# Antibody variants against a Microviridae nonstructural protein

The target is a nonstructural protein from unclassified Microviridae: MALLVFSVHDTKVGAYANPFFVRTRGEAVRSFSDACQDDSLPFKRHPGDYVLYLVGSWDETSGRIVGRETGPERVLGADEL

The starting antibody Fv, numbered sequentially along each chain: VH: EVQLVQSGAEVKKPGASVKVSCKASGYTFTDYFIHWVRQAPGQGLEWIGGINLKDDTQFYRRKFQGRVTMTADTSTSTVYMELSSLRSEDTAVYYCARTGEYSPNVLAYWGQGTLVTVSS VL: DVQVTQSPSSLSASVGDRVTITCRSSQSDKYPLLSIFVSWYLHKPGKAPQLLIYEASNRASGVPDRFSGSGSGTDFTLTISSLQPEDFATYYCQQSILFELTFGQGTKVEIK

Modelled complex:
């Protein structure tokens, strides 16, 4: 069993935020979309600054985190919502 | 050993600018963020902003956007914070702080602080 | 904006007392992408702040074991199991959202 590992890239900081783990890509997109609609969070203030990336996987059986061979995969910008 | 040594106390008039330095030693300068935090008399800690030294990008609390500039000189391992258009409420002790090994949002090492006094 | 609220704002205690300070984030915990991390700092007048606890429950290097952190979701606690003379200080919790840091208003621990 594996989890997908995602992170939000903040272009103003030049860094990836703390990763989060979900079962599916759809869960990551839903969570990001919901957060982007919350006025108390920074995503809505500056949506051009935030991009969701798939950064790897987590294997629950082995305890291994595996990055992507080609690097993080762009999924969705906050400005696309 | 990780050390952050800040410049000395400053007295400024309203409308002036102040530039505080923070010299880092004991680690690879570009591997960590430096944040700036201040404390006004009788008040709590207030985050001002930070700088990612790997690619020289800055991020500021909205309140300070437009008045603060953070820069670095990698040849001297020194970060600078400049605050312009000073007001009396900017009187505070200003701290630089380096992030920890395991979290970029935890302030593990702190400078000694720099008192900036703004008075007419 | 997300806020972090400490309770109490101040307290009086004696050496040897057990002290508990709480910290509550206004951030919703329903977003898996936003992990709530709370750190605790000790601050004495004329000195730099000192990291005590990071990621809710981990003691920083050199911090005595009488300091402990707990909590999850939006509610976090710092406990000093047996207060010492050097522990009279102001304590701050700190949260981050992405790379934006927010400090609580502080809790002043005074000698009774």
């Amino acid at each position: 069993m594996a989890l997908l590992v995602f992170s939000v890239h903040d272009t103003k900081v030049g860094a990836y935020a703390n990763p989060f783990f979900v079962r599916t890509r759809g869960e990551a997109v839903r969570s990001f979309s919901d957060a982007c609609q919350d006025d108390s969070l920074p995503f809505k203030r500056h949506p051009g600054d935030y991009v969701l990336y798939l950064v790897g996987s987590w294997d629950e059986t082995s305890g291994r985190i595996v990055g992507r061979e080609t690097g993080p995969e762009r999924v969705l910008g906050a400005d696309e919502l | 050993e990780v050390q952050l040594v800040q410049s000395g106390a400053e007295v400024k008039k309203p409308g002036a600018s102040v530039k505080v330095s923070c010299k880092a030693s004991g680690y690879t300068f570009t591997d960590y963020f430096i944040h700036w935090v201040r404390q006004a008399p009788g008040q709590g800690l207030e985050w001002i902003g930070g700088i990612n030294l790997k690619d020289d990008t800055q991020f500021y609390r909205r309140k300070f956007q437009g008045r603060v500039t953070m820069t670095a000189d990698t040849s001297t391992s020194t970060v600078y914070m400049e605050l312009s258009s000073l007001r009396s409420e900017d009187t505070a002790v200003y701290y630089c702080a380096r992030t920890g090994e395991y979290s970029p949002n935890v302030l593990a090492y702190w400078g000694q602080g720099t008192l900036v006094t703004v008075s007419s | 904006d997300v806020q972090v609220t400490q309770s109490p704002s101040s307290l009086s205690a004696s050496v040897g007392d057990r002290v508990t300070i709480t910290c509550r984030s206004s951030q919703s915990d329903k977003y898996p992408l936003l992990s709530i991390f709370v750190s605790w700092y000790l601050h004495k007048p004329g000195k730099a702040p000192q990291l005590l606890i990071y990621e809710a429950s981990n003691r920083a290097s050199g911090v005595p074991d009488r300091f402990s952190g707990s909590g999850s979701g939006t509610d976090f606690t710092l406990t000093i199991s047996s207060l010492q003379p050097e522990d009279f200080a102001t304590y701050y919790c700190q949260q981050s959202i992405l790379f934006e840091l927010t400090f609580g208003q502080g809790t002043k621990v005074e000698i009774k």

All structures and outcomes here are computed rather than measured, with each effect obtained by comparing how predicted interfaces score.

## The heavy-chain rim and the light-chain leucines

What happens when heavy-chain Gln58Ser and Pro104Leu are made together?

The variant scores above the start and becomes the current lead. Position 58, in CDR-H2, only grazes target Lys12 as either residue. In CDR-H3, Pro104 has no lasting target contact, while leucine just reaches target Ala15. Replacing proline may let the loop settle differently, but such faint contacts do not explain the gain, and neither substitution can be credited alone.

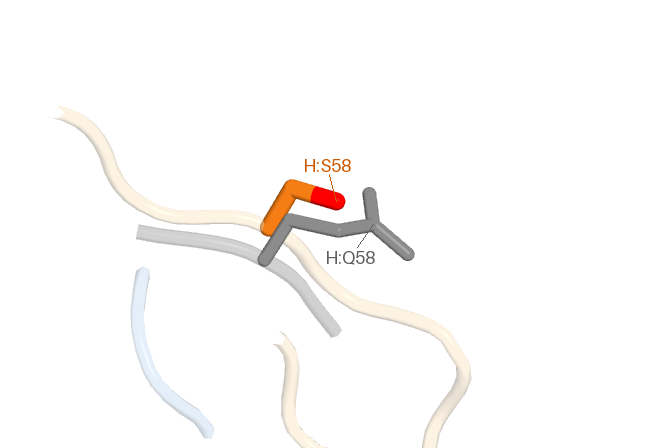
Heavy-chain Gln58Ser, with the old side chain gray and the new one orange; target residues, blue in close-ups, are too distant to appear here. Dashes in these pictures mark polar contacts in a single prediction; the text follows the consensus of the predictions, so the two can differ.

How do light-chain Leu34Trp and Leu98Tyr affect the current lead?

Computed binding goes down sharply, and both are discarded. Leu34 in CDR-L1 rests against target Leu41, while Leu98 in CDR-L3 fits against target Pro42, Phe43 and Tyr50. The variant cannot be placed reliably on the target, so its contacts are unknown. Plausibly, this hydrophobic patch has room for leucines but not for both larger rings.

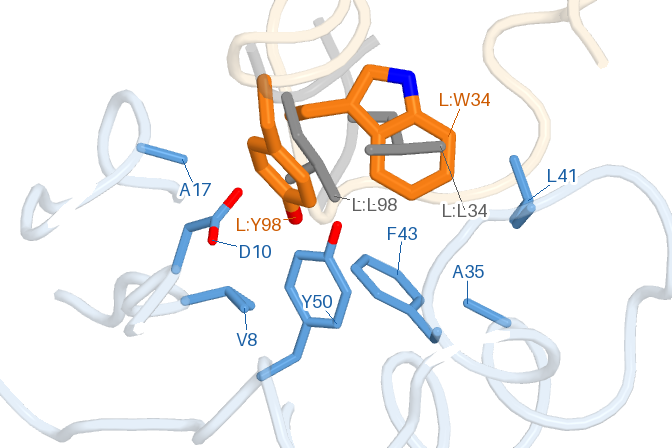
Light-chain Leu34Trp and Leu98Tyr, with target residues including Leu41, Phe43 and Tyr50.

What is the effect of heavy-chain Ser58Thr?

It is predicted to be damaging, so serine stays. Ser58 makes only glancing contact with target Lys12, and the threonine variant yields no dependable model of the complex. Threonine's extra methyl group could disturb the local backbone, but the contacts offer no explanation.

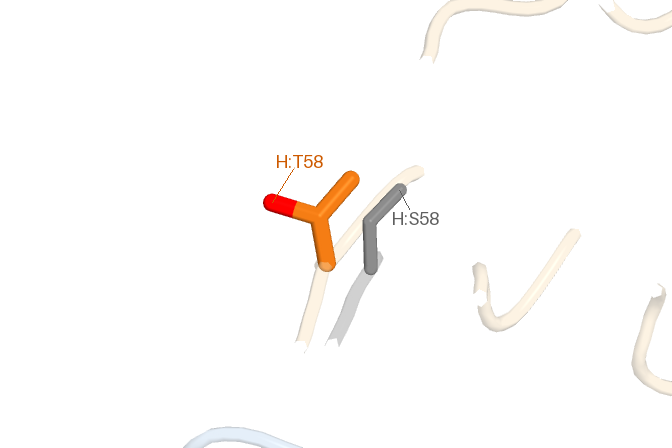
Heavy-chain Ser58Thr, with no target residue near enough to draw.

## Around target Asp10 and Val13

How does the design respond to heavy-chain Phe33Leu and Asn52Leu?

It scores below the current lead, which stands. Phe33 in CDR-H1 lies against target Val13, whereas Leu33 has no consistent contact. Asn52 in CDR-H2 hydrogen-bonds to the backbone of target Val13 and Gly14; leucine touches the same residues, but its side chain cannot form those bonds. Heavy-chain Thr57 gains contact with target Lys12, evidently too little to compensate. The lost ring, the lost hydrogen bonds or both may be responsible.

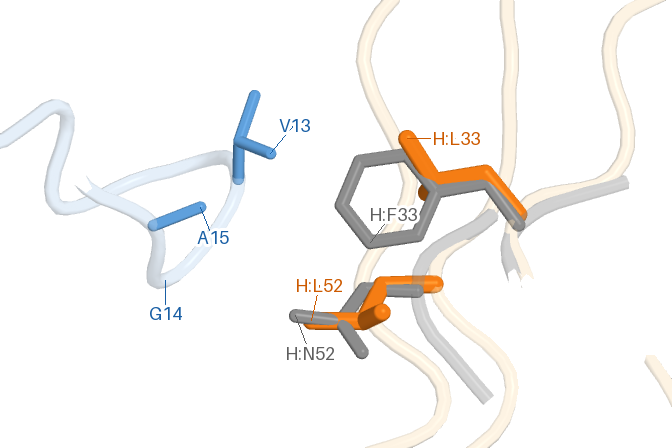
Heavy-chain Phe33Leu and Asn52Leu beside target Val13, Gly14 and Ala15.

What follows from heavy-chain Phe59Arg with Leu104Ile?

The pair is predicted to be tolerated, with no clear gain, and is not kept. Phe59 in CDR-H2 leans on target Val13. Arginine retains that contact, adds target Lys12, forms salt bridges with target Asp10 and Asp49, and hydrogen-bonds to target Tyr50. Ile104 merely skims target Val13 and Ala15. Heavy-chain Thr57 and Ser58 gain hydrogen bonds to the backbone of target Lys12, while heavy-chain Asn52 loses its bond to target Gly14. The cost of stripping water from charged groups may cancel the benefit of the new bonds.

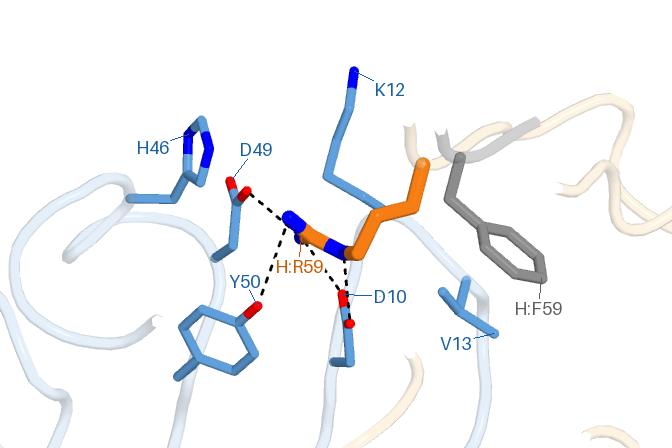
Heavy-chain Phe59Arg among target Asp10, Lys12, Val13, His46, Asp49 and Tyr50.

Where do light-chain Pro32Leu and Glu100Tyr leave computed binding?

It stays about level, and the current lead is unchanged. Position 32 in CDR-L1 remains peripheral, brushing target Phe20 and Ser31 and, as leucine, Val22 too. Glu100 in CDR-L3 contacts target Pro42 and forms a salt bridge with target Arg45. Tyrosine instead sits against target Asp10 and hydrogen-bonds to it and to target Tyr50. This may be an even trade, or neither set of contacts may matter much.

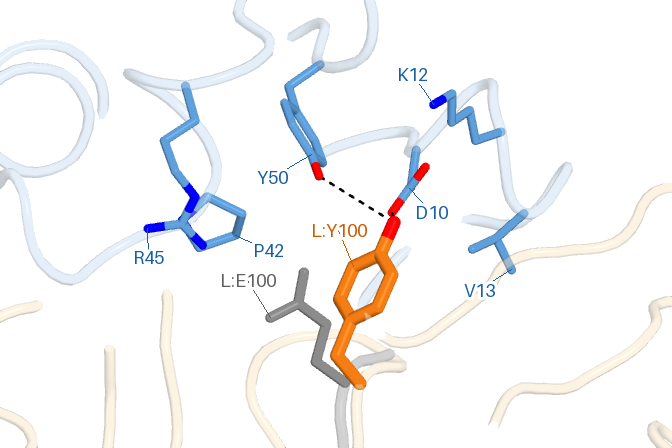
Light-chain Glu100Tyr, with target residues including Asp10, Pro42, Arg45 and Tyr50.

How does heavy-chain Thr57Lys fare?

Computed binding goes up, and the substitution joins the current lead. Thr57 in CDR-H2 hydrogen-bonds to the backbone of target Val13. Lysine bonds instead to the backbone of target Thr11 and lies along target Lys12 and Val13. No salt bridge appears, so the likely advantage is reach: a long hydrocarbon stem covers the loop while the amino group finds a backbone oxygen.

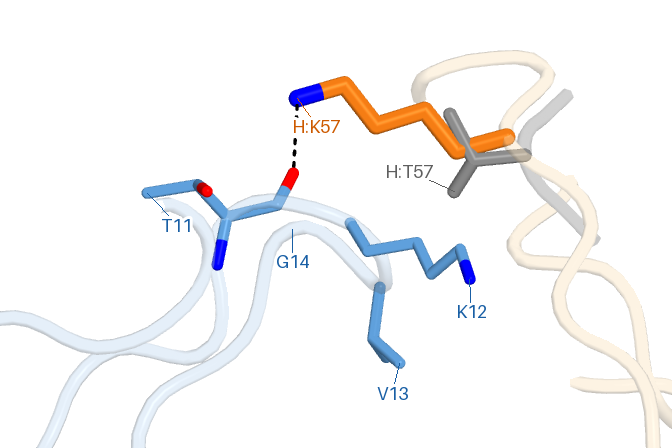
Heavy-chain Thr57Lys beside target Thr11, Lys12, Val13 and Gly14.

## The target's helical face

What do light-chain Tyr31Ala and Leu98Tyr do together?

They are predicted to be damaging and are dropped. Tyr31 in CDR-L1 spreads over target Asp34, Ala35, Asp38 and Leu41 and hydrogen-bonds to Asp38; alanine keeps only Leu41. Tyr98 retains target Pro42 and Phe43 but exchanges Tyr50 for Ala17.

The surroundings shift too. Light-chain Gln27 gains a hydrogen bond to target Ser40, and light-chain Pro32 meets target Asp34. However, light-chain Leu33 and Leu34 lose target Phe43 and Leu41, respectively, and heavy-chain Arg62 no longer rests against target Arg45. Removing the Tyr31 ring is a plausible cause, though this step cannot separate the substitutions.

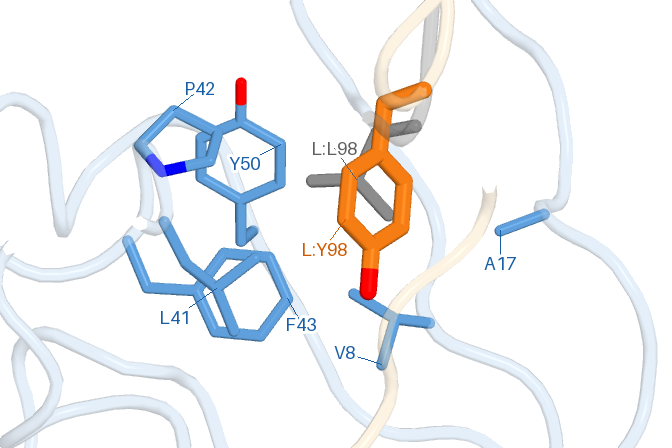
Light-chain Leu98Tyr among target Val8, Ala17, Leu41, Pro42, Phe43 and Tyr50.

What comes of pairing heavy-chain Leu104Asp with light-chain Tyr31Glu?

The variant scores below the current lead and is set aside. Asp104 loses leucine's faint contact with target Ala15. Glu31 hydrogen-bonds to target Ser31, but gives up most of tyrosine's coverage and puts a negative charge against target Asp34. Light-chain Gln27 gains target Ser40 and Leu41, and light-chain Pro32 gains target Val22, while light-chain Leu34 and Ile97 lose target Phe43 and Pro42, respectively. Repulsion and poorer packing probably contribute, although Asp104 may share the blame.

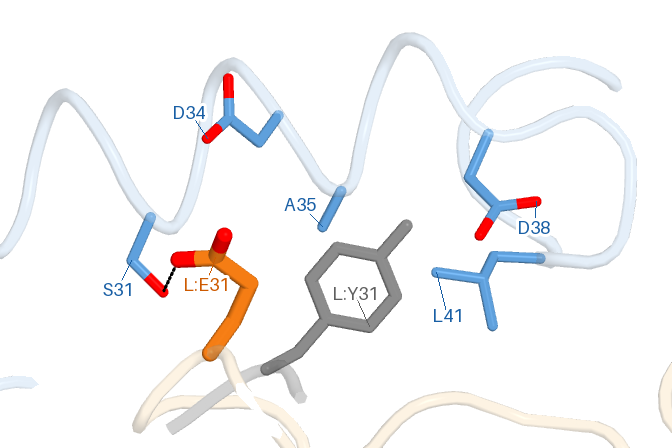
Light-chain Tyr31Glu beside target Ser31, Asp34, Ala35, Asp38 and Leu41.

## Along the target from Val13 to Ala17

How does the charge reversal heavy-chain Asp55Lys compare?

It scores about the same, and aspartate is retained. Either side chain at this CDR-H2 position scarcely reaches target Gly14. With no charged target partner in contact, the sign of the charge appears to matter little.

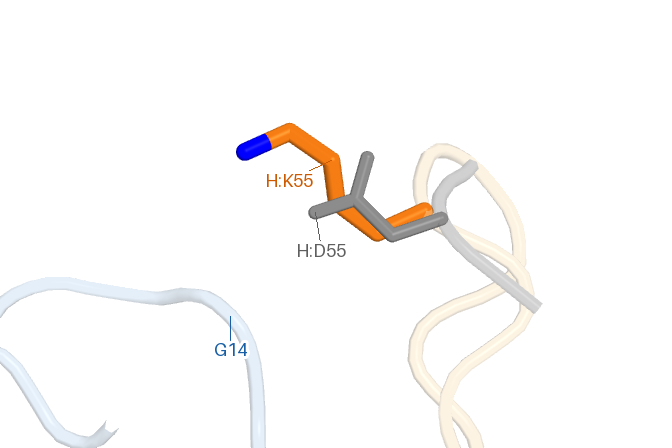
Heavy-chain Asp55Lys near target Gly14.

What does light-chain Phe99Ile do?

It is predicted to be severely damaging and is not adopted. Phe99 in CDR-L3 spans target Asp10, Val13, Ala15, Tyr16 and Ala17. Isoleucine reaches only Val13, and light-chain Ile97 also loses target Pro42. Both side chains are hydrophobic, so the ring's length and broad, flat face seem to be what this site needs.

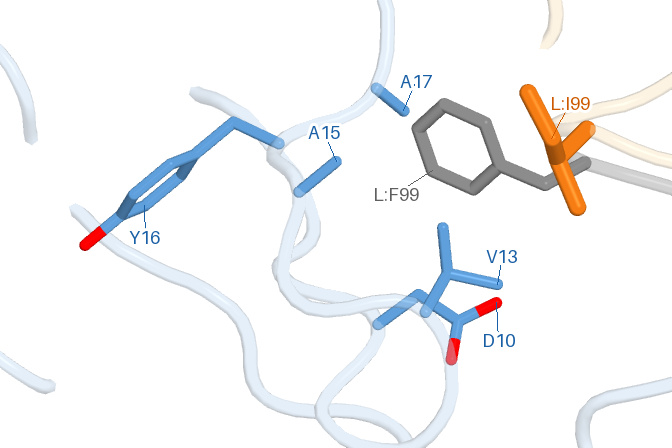
Light-chain Phe99Ile with target Asp10, Val13, Ala15, Tyr16 and Ala17.

What is the result of heavy-chain Asn52Ser with light-chain Glu100Leu?

Computed binding goes down steeply, so neither is carried forward. Serine keeps the hydrogen bond to the backbone of target Val13 but loses the one to Gly14. Glu100, which in the current lead only skirts target Pro42 and Tyr50, gives way to a leucine resting on Pro42. Since position 100 accepts tyrosine in an earlier pair, suspicion falls on the shortened residue 52, but neither substitution is tested alone.

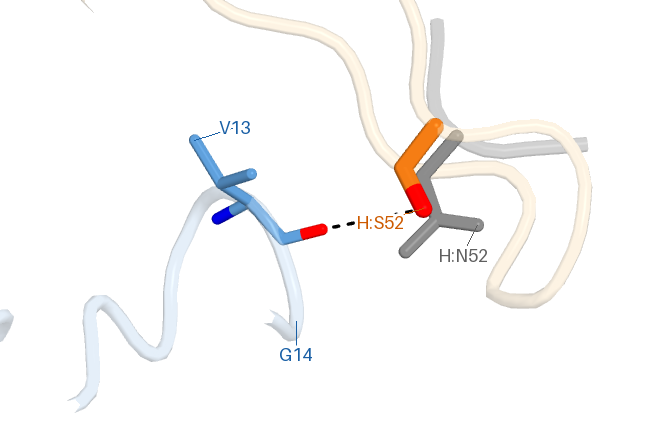
Heavy-chain Asn52Ser beside target Val13 and Gly14.

Where does light-chain Phe99Val rank?

It scores far below the current lead, and phenylalanine remains. Like isoleucine, valine holds target Val13 but loses Asp10, Ala15, Tyr16 and Ala17. These single substitutions together suggest that a short, branched side chain cannot fill the ring's place.

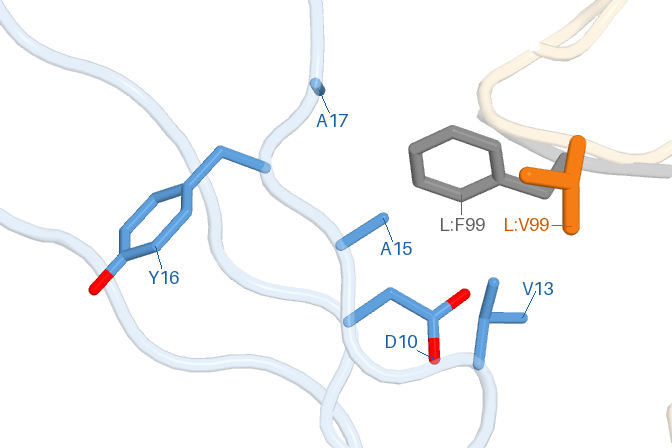
Light-chain Phe99Val with target Asp10, Val13, Ala15, Tyr16 and Ala17.

## Around target Pro42 and Phe43

How do light-chain Phe37Thr and Ile97Leu perform?

The pair is predicted to be advantageous, and both enter the current lead. Position 37 in CDR-L1 makes no sustained target contact as either residue, and position 97 in CDR-L3 meets target Pro42 as either. The new feature is a hydrogen bond from light-chain Ser35 to target Asn18. A small loop adjustment may allow it, though which substitution is responsible is unresolved.

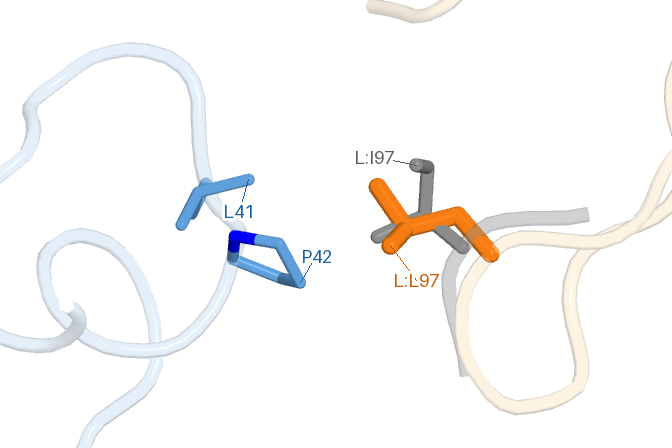
Light-chain Ile97Leu beside target Leu41 and Pro42.

What happens with heavy-chain Asp55Arg and light-chain Leu98Val?

They are predicted to be tolerated, scoring level with the current lead, and are not kept. Arg55, like aspartate, hardly meets target Gly14. Val98 preserves leucine's contacts with target Phe43 and Tyr50 and adds Asp10, while heavy-chain Lys57 gains target Gly14. A smaller aliphatic residue thus seems adequate at light-chain position 98, and the added contacts bring no evident benefit.

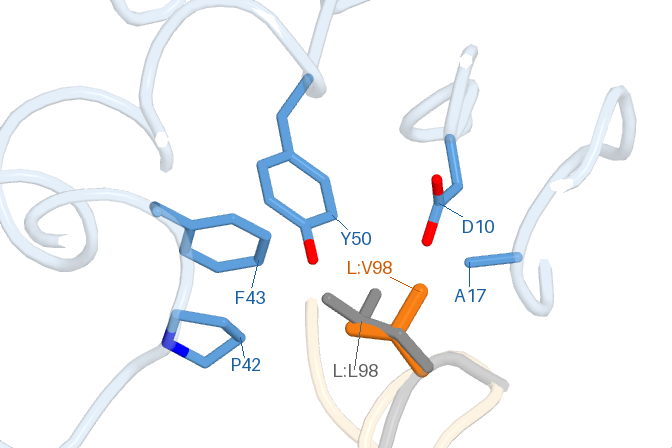
Light-chain Leu98Val among target Asp10, Ala17, Pro42, Phe43 and Tyr50.

## The whole interface

The best design carries heavy-chain Thr57Lys, Gln58Ser and Pro104Leu with light-chain Phe37Thr and Ile97Leu. It scores far above the start, and its interface is modelled with confidence.

Its sequence: VH: EVQLVQSGAEVKKPGASVKVSCKASGYTFTDYFIHWVRQAPGQGLEWIGGINLKDDKSFYRRKFQGRVTMTADTSTSTVYMELSSLRSEDTAVYYCARTGEYSLNVLAYWGQGTLVTVSS VL: DVQVTQSPSSLSASVGDRVTITCRSSQSDKYPLLSITVSWYLHKPGKAPQLLIYEASNRASGVPDRFSGSGSGTDFTLTISSLQPEDFATYYCQQSLLFELTFGQGTKVEIK

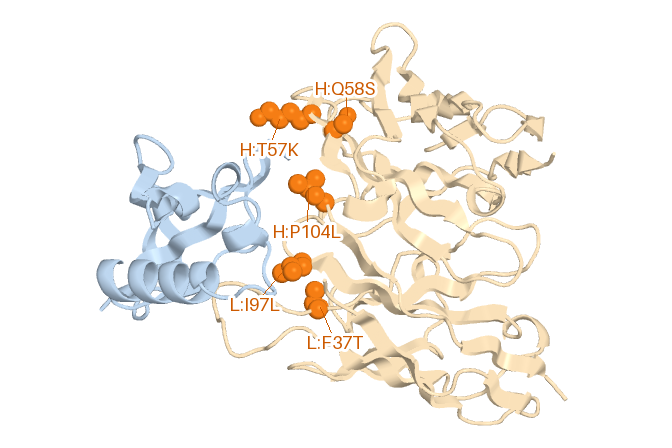
The final complex, with the target pale blue, the binder pale orange and side chains that differ from the start as orange spheres.

Along target Asp10 to Ala17, the predictions favor broad packing and hydrogen bonds to the backbone. The clearest evidence supports phenylalanine at light-chain 99 and the long lysine at heavy-chain 57. Paired substitutions also support keeping heavy-chain Phe33 against target Val13, and heavy-chain Asn52 bonded to the backbone of target Val13 and Gly14.

On the helical face and the neighboring hydrophobic patch, they favor light-chain Tyr31, which both packs and hydrogen-bonds, with moderately sized aliphatic residues nearby: leucine at light-chain 34 and 97, and leucine or valine at 98. Light-chain Leu33 also lies against target Phe20, Phe32 and Ala35, but is never varied. Heavy-chain Ser58 with Leu104, and light-chain Thr37 with Leu97, are supported only as pairs.

The predictions argue against isoleucine or valine at light-chain 99 and threonine at heavy-chain 58. Less directly, they disfavor bulky rings at light-chain 34 and 98, alanine or glutamate at light-chain 31, and leucine or serine at heavy-chain 52. Reversing the charge at heavy-chain 55 or adding salt bridges from heavy-chain 59 brings no computed gain in the variants tried, suggesting that this target rewards close fit more than added charge.